Student: The target is an Asp23/Gls24 family envelope stress response protein from Nocardioidaceae.

Target sequence: MTEDQERRAADAAMLPIVASLGPAGVLGAHWLPDRAGTPVVWIRTATEAGRVAVESYAWVRPQVQVILARLGLPPDKVLALRLEVTSAEAEDRLFEE

Starting binder sequence: SKGSKANALLSMVAVKVRRGPSAEEVEETLEDLADAFEYLVENYDLTPEELEELESTYERLRRALRRRIRRARREERAAQ

The two are predicted to dock like this:
Amino acid sequence: MTEDQERRAADAAMLPIVASLGPAGVLGAHWLPDRAGTPVVWIRTATEAGRVAVESYAWVRPQVQVILARLGLPPDKVLALRLEVTSAEAEDRLFEE
Amino acid sequence: SKGSKANALLSMVAVKVRRGPSAEEVEETLEDLADAFEYLVENYDLTPEELEELESTYERLRRALRRRIRRARREERAAQ
Repeated sequence: MTEDQERRAADAAMLPIVASLGPAGVLGAHWLPDRAGTPVVWIRTATEAGRVAVESYAWVRPQVQVILARLGLPPDKVLALRLEVTSAEAEDRLFEE
Repeated sequence: SKGSKANALLSMVAVKVRRGPSAEEVEETLEDLADAFEYLVENYDLTPEELEELESTYERLRRALRRRIRRARREERAAQ
């Protein structure tokens, strides 16, 4: 799988990831690897309480991994996955000082 | 759209820093923001209009993080 094919598969996986995590309060999900190429999925919640809750759920990482694998991402990338969770509330606070 | 997803992602990276960060933590977030911006420019096939909007968002977020660096440094000095 080429890097472009991998990125497209990962981007396509974000829709079912958001749908799967919607009951947990997730508004969005995005694929953004780090500088070393480590796979990272960024999860956005509405509230800070929602962010804390999502970070506390041990089932979230495996659920995201299953969806990525189903979309055809290589097993080594799926196993290396890191999650980052943020909230829209925290984004608003950034500009309030 | 690709442009609105890109803008949302930059905002998410900028707020990785939680309440009461050290100046070092904010500096690391600023580096991550720059890396995210480069990734989006290289990989999202943005129209010129979408790119211009992304640049504006990036600069706004960068300025906000720099204000937080200054605040964190003041608080660190006050605690010494």

All structures and binding effects here are computed predictions, not measurements.

Is binding lower or higher after the binder mutation V13I?

Tutor: Lower, by prediction. V13, in the binder's first helix, rests against target W42, and isoleucine does too. Binder R71 gains a salt bridge to target E97, so the contacts don't explain the drop. The start remains the parent sequence.

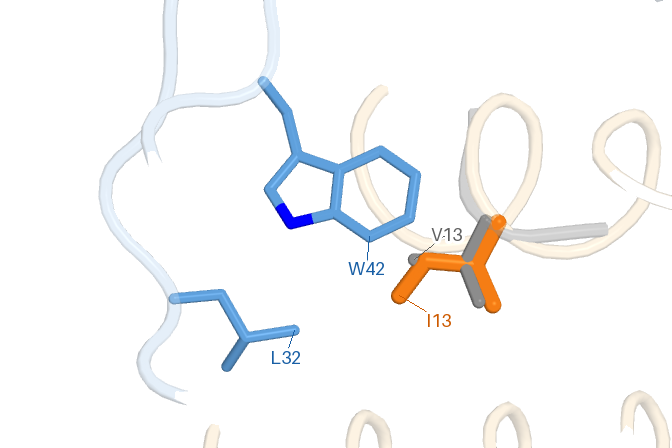
V13I beside target L32 and W42, with the old side chain gray, the new one orange and target residues blue. These views use one predicted model apiece and draw its polar contacts as dashes; the text counts only contacts that most of the models share.

Student: After V15A, how well does this binder bind?

Tutor: Much better, the prediction says. V15, also in the first helix, touches target T86, A90, E91 and L94, while alanine touches only A90 and E91. Binder A64 loses target L94, but binder R68 gains a hydrogen bond to the backbone of target R93. A smaller side chain may let the helix settle more comfortably. This mutant becomes the parent sequence.

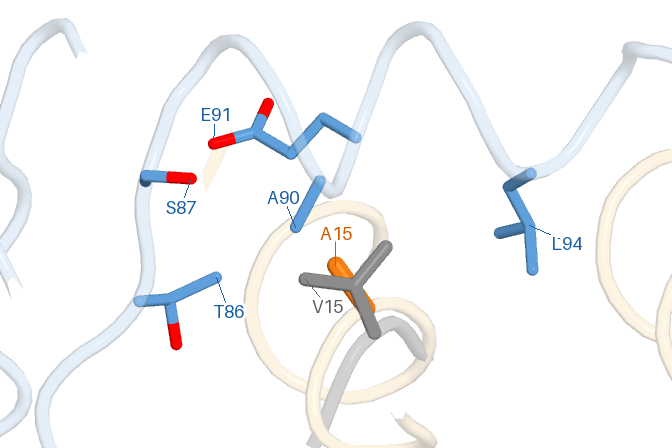
V15A with target T86, A90, E91 and L94.

Student: Is L9F an upgrade or a downgrade?

Tutor: A large predicted downgrade. L9, in the first helix, lies against target H30, L32 and W42. Phenylalanine keeps only H30, and binder M12 loses its packing with target T86. The rigid ring is probably too bulky for this hydrophobic patch.

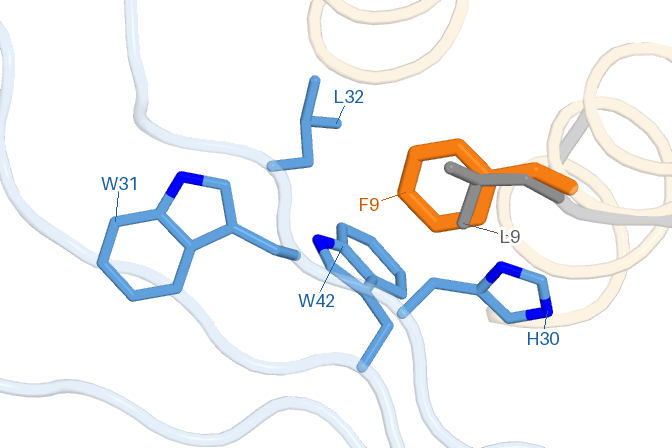
L9F with target H30, L32 and W42.

Student: Before I put Y39M on the order sheet, does it hurt binding?

Tutor: Yes, predicted binding suffers. Y39, in the second helix, covers L32 and P33 in a target loop. Methionine keeps L32 but trades P33 for R35, and the salt bridge between binder D35 and target R35 disappears. A flexible chain may support this loop less well than tyrosine does.

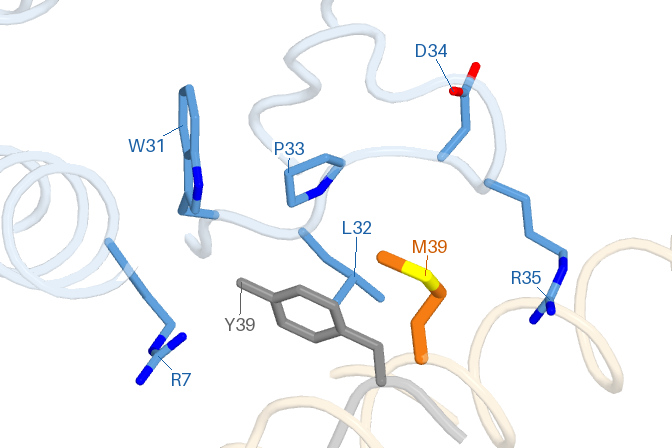
Y39M with target L32, P33 and R35.

Student: Quick sanity check on S11L: gain, loss, or wash?

Tutor: A predicted wash. S11, in the first helix, touches target E91. Leucine also reaches target F95, and binder A14 picks up target L94, but the added hydrophobic contact brings no clear benefit. The parent sequence still carries only V15A.

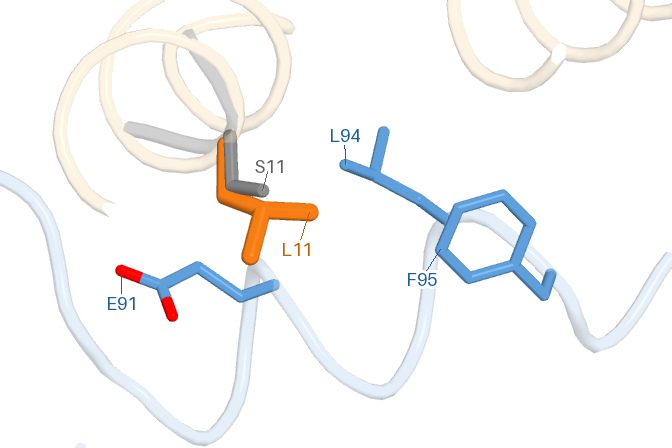
S11L with target E91, L94 and F95.

Student: Is binding lower or higher after S11R?

Tutor: Neither; it is predicted to be essentially the same. Arginine keeps serine's contact with target E91 and adds a salt bridge to it. Such pairs often yield little when water competes for the charges, which may apply here.

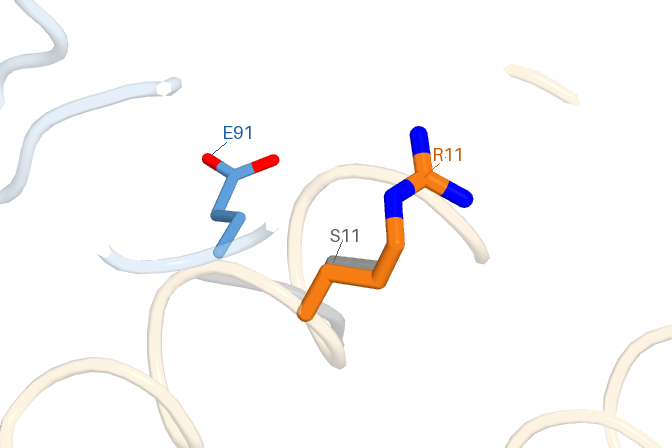
S11R with target E91.

Student: How well does the Y39F mutant bind?

Tutor: Probably less well than the parent sequence, according to the prediction. Phenylalanine meets target L32 and P33 just as tyrosine does. With methionine also falling short, the hydroxyl seems to matter, though the contacts don't show why.

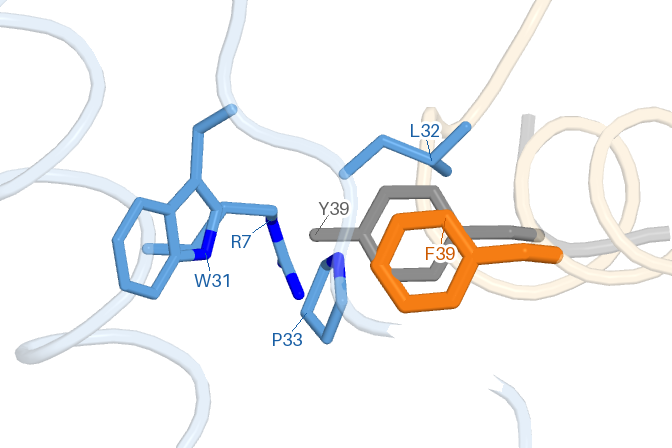
Y39F with target L32 and P33.

Student: Is R19E an upgrade or a downgrade?

Tutor: Neither; a sideways move in the prediction. R19, in the loop after the binder's first helix, sits near the like-charged target R93. Glutamate removes that pairing but only grazes R93, forming no salt bridge. The position may be too peripheral to matter much.

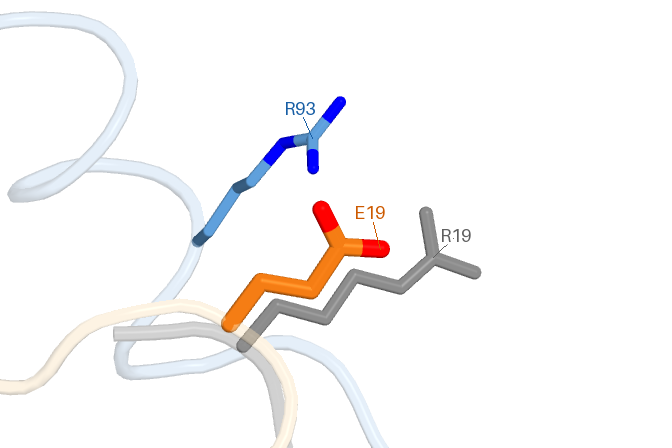
R19E with target R93.

Student: Would ordering R67K cost me any binding?

Tutor: No, it is predicted to be essentially neutral. R67, in the third helix, just brushes target F95 and E97. Lysine forms a salt bridge with E97, and binder R68 gains a hydrogen bond to the backbone of target L94. Polar links near the target's chain end may be too mobile to add much.

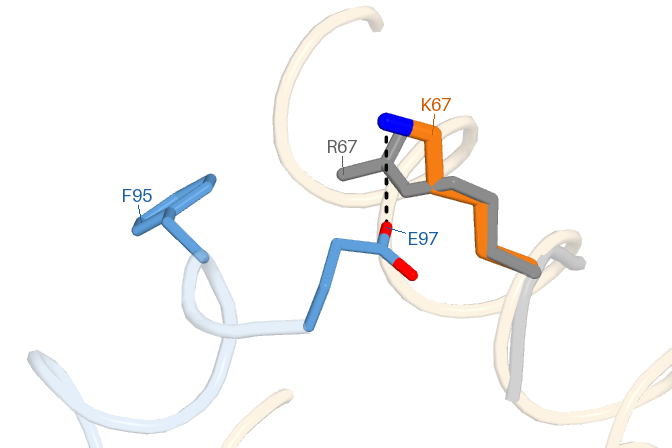
R67K with target F95 and E97.

Student: And V13A: gain, loss, or wash?

Tutor: A large predicted loss. Alanine still touches target W42, but presumably covers less of its ring than valine does. Binder A36 also loses target L32, and a new hydrogen bond from binder S11 to target E91 doesn't compensate.

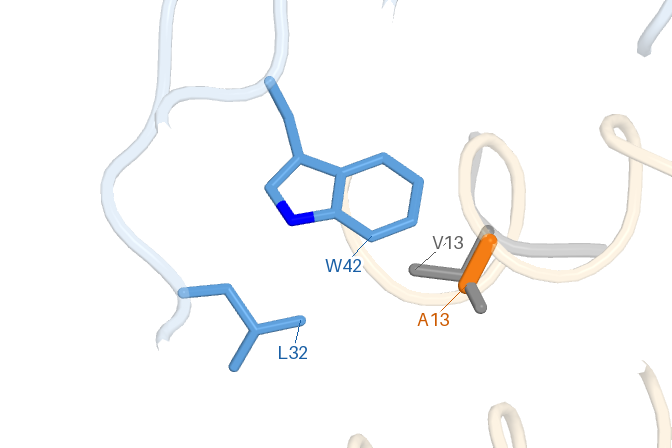
V13A with target L32 and W42.

Student: Is binding lower or higher after M12N?

Tutor: Far lower, as modelled. M12, in the first helix, stretches across target H30, W42, I43, R44 and T86, and makes a backbone hydrogen bond with T86. Asparagine keeps only R44, and binder K5 loses target H30. A short polar side chain apparently cannot replace a long, pliable, hydrophobic one across these strands.

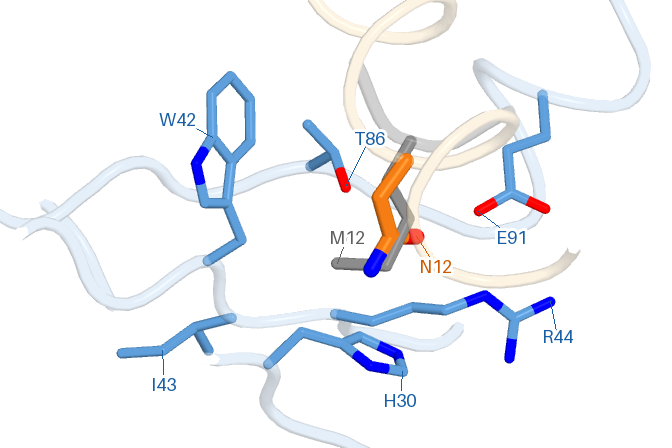
M12N with target H30, W42, I43, R44 and T86.

Student: After A15L, how well does the binder bind?

Tutor: The expectation is much less well than before. Leucine adds target T86 and L94 to alanine's A90 and E91, yet binder K5 loses target H30 and binder S11 loses target E91. The larger side chain may prop the helix away from the surface.

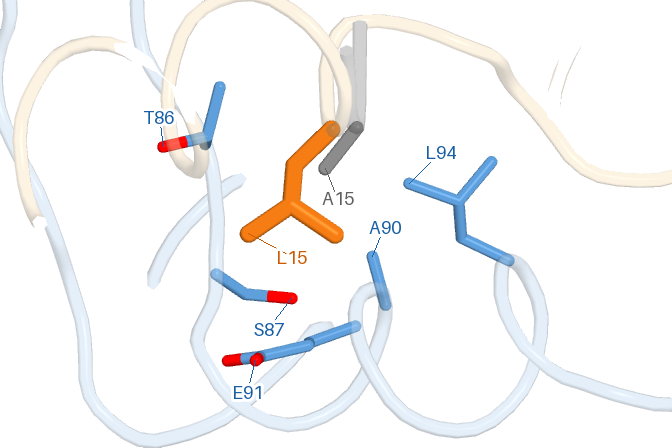
A15L with target T86, A90, E91 and L94.

Student: Is A15I an upgrade or a downgrade?

Tutor: A steep downgrade in the prediction. Isoleucine also extends to target T86 and L94, while binder R68 loses its hydrogen bond to the backbone of target R93. Valine, leucine and isoleucine all touch more of the target than alanine and all fare worse, which suggests limited room.

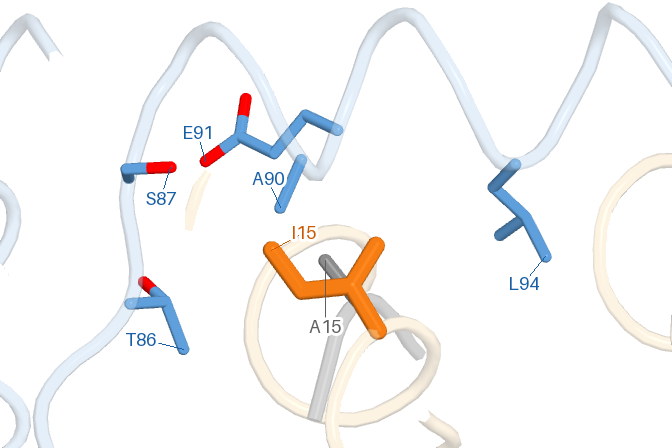
A15I with target T86, A90, E91 and L94.

Student: If I order S11K, does binding suffer?

Tutor: No, the computed effect is about neutral. Lysine touches target E91, as serine does, without forming a salt bridge, and binder A14 gains target L94. This position seems indifferent to size and positive charge.

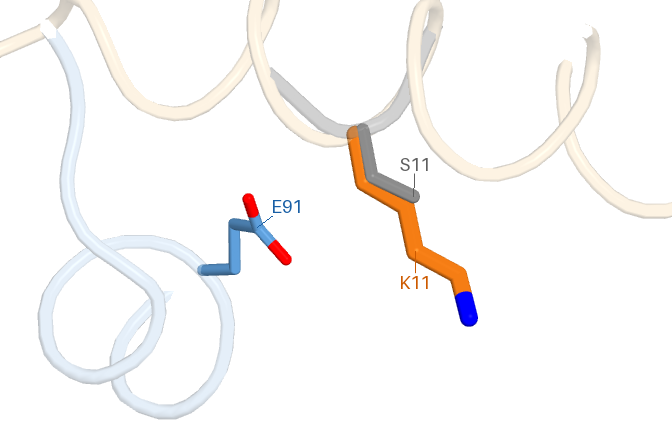
S11K with target E91.

Student: Quick check on M12G: gain, loss, or wash?

Tutor: A heavy predicted loss. Methionine's broad footprint shrinks to faint contact with target W42, T86 and E91, and binder L9 loses W42 as well. Glycine probably leaves a gap, and it also tends to destabilize helices.

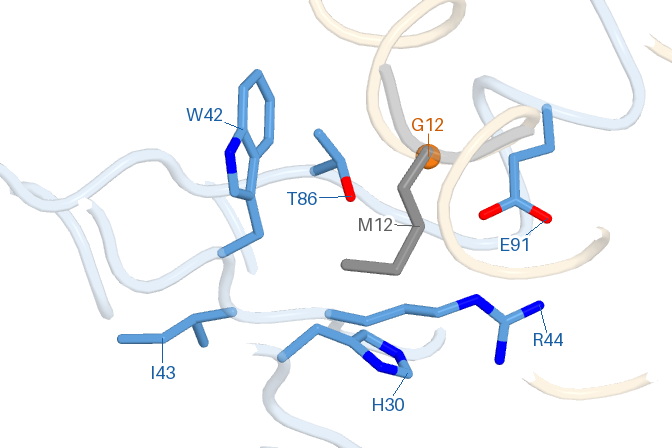
M12G with target H30, W42, R44, T86 and E91.

Student: With V15A now in the parent sequence, is binding lower or higher after V13I?

Tutor: Lower again, by prediction. Isoleucine keeps valine's contact with target W42. Binder S11 gains a hydrogen bond to target E91, but binder A36 loses target L32. The extra carbon may disturb a close fit.

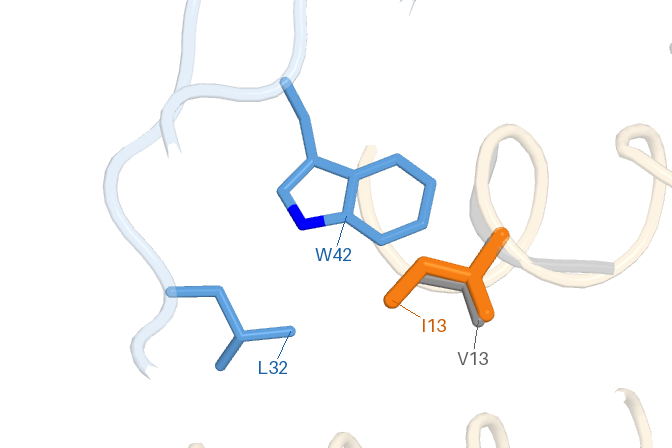
V13I with target L32 and W42.

Student: How well does the V13T mutant bind?

Tutor: It is expected to bind less well. Threonine also touches target W42, with the same changes at binder S11 and A36. It has valine's shape but swaps a methyl for a hydroxyl, probably a poorer partner for the ring. Together, these mutants suggest that both size and hydrophobicity count here.

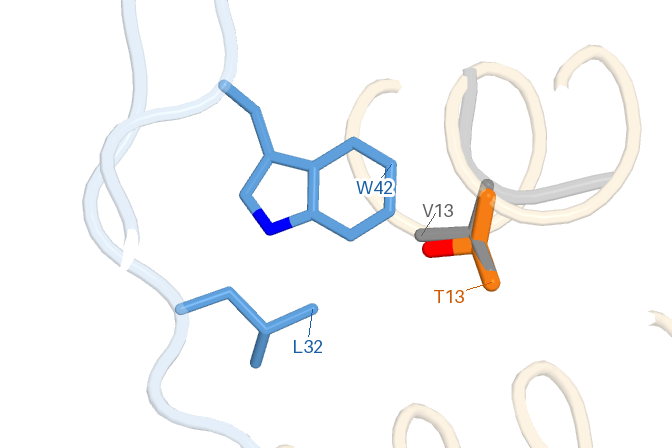
V13T with target L32 and W42.

Student: Is L9V an upgrade or a downgrade?

Tutor: A predicted upgrade. Valine keeps leucine's contacts with target H30, L32 and W42. Binder L40 now reaches L32 too, while binder Y44 meets target R7 and hydrogen-bonds to target D11. Less bulk may let the second helix and the loop after it draw closer, which fits phenylalanine's poor showing. L9V joins V15A in the parent sequence.

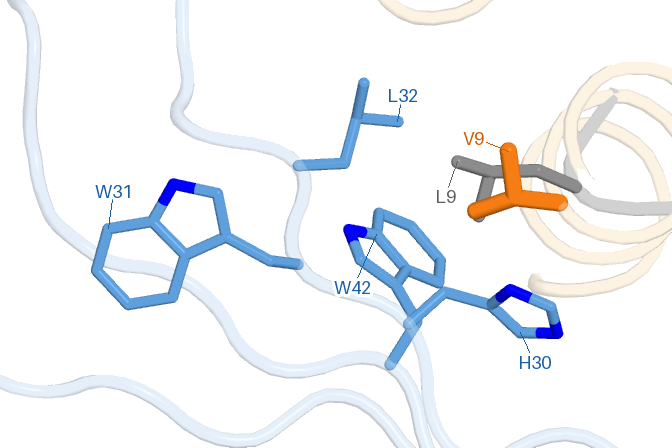
L9V with target H30, L32 and W42.

Student: Before I order S11L on this parent sequence, does it hurt binding?

Tutor: No, it is essentially neutral in the prediction. Serine now only skims target E91 and L94, whereas leucine sits against E91 and F95. Again the added contact makes little difference, so S11 stays.

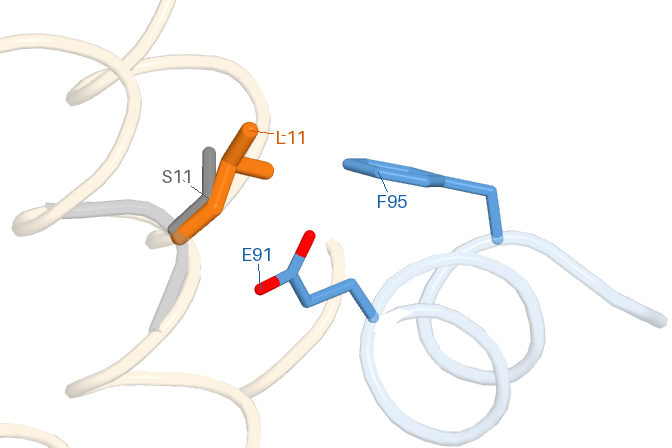
S11L with target E91 and F95.

Student: Which design comes out best overall?

Tutor: The mutant carrying L9V and V15A, which is predicted to bind far better than the start, with a confidently modelled interface.

Final binder sequence: SKGSKANAVLSMVAAKVRRGPSAEEVEETLEDLADAFEYLVENYDLTPEELEELESTYERLRRALRRRIRRARREERAAQ

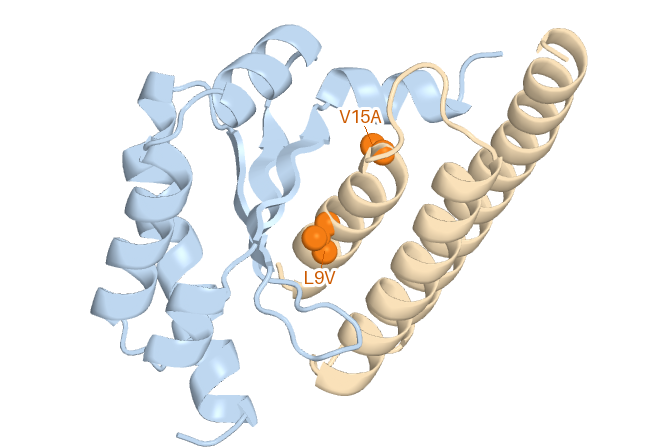
The final complex, with the target pale blue, the binder pale orange and the side chains that differ from the start as orange spheres.

Student: What does this target want from a binder?

Tutor: The predictions favor a closely fitted, hydrophobic first helix. Binder M12 spans the target's strands, V9 fits against target H30, L32 and W42, and V13 rests on W42. Binder position 15 does best with little bulk, as alanine, facing target A90 and E91. In the second helix, tyrosine is preferred at 39, over target L32 and P33.

Around that core, binder D35 pairs with target R35, binder N43 and Y44 engage target R7, and binder R60, L61 and A64 gather around target F95, though no mutant tests those positions.

The predictions argue against an aromatic ring at binder position 9, a short or missing side chain at 12, anything larger, smaller or more polar than valine at 13, and branched bulk at 15. Binder positions 11, 19 and 67 tolerate the mutations tried, but added salt bridges or hydrophobic contacts there bring no predicted gain.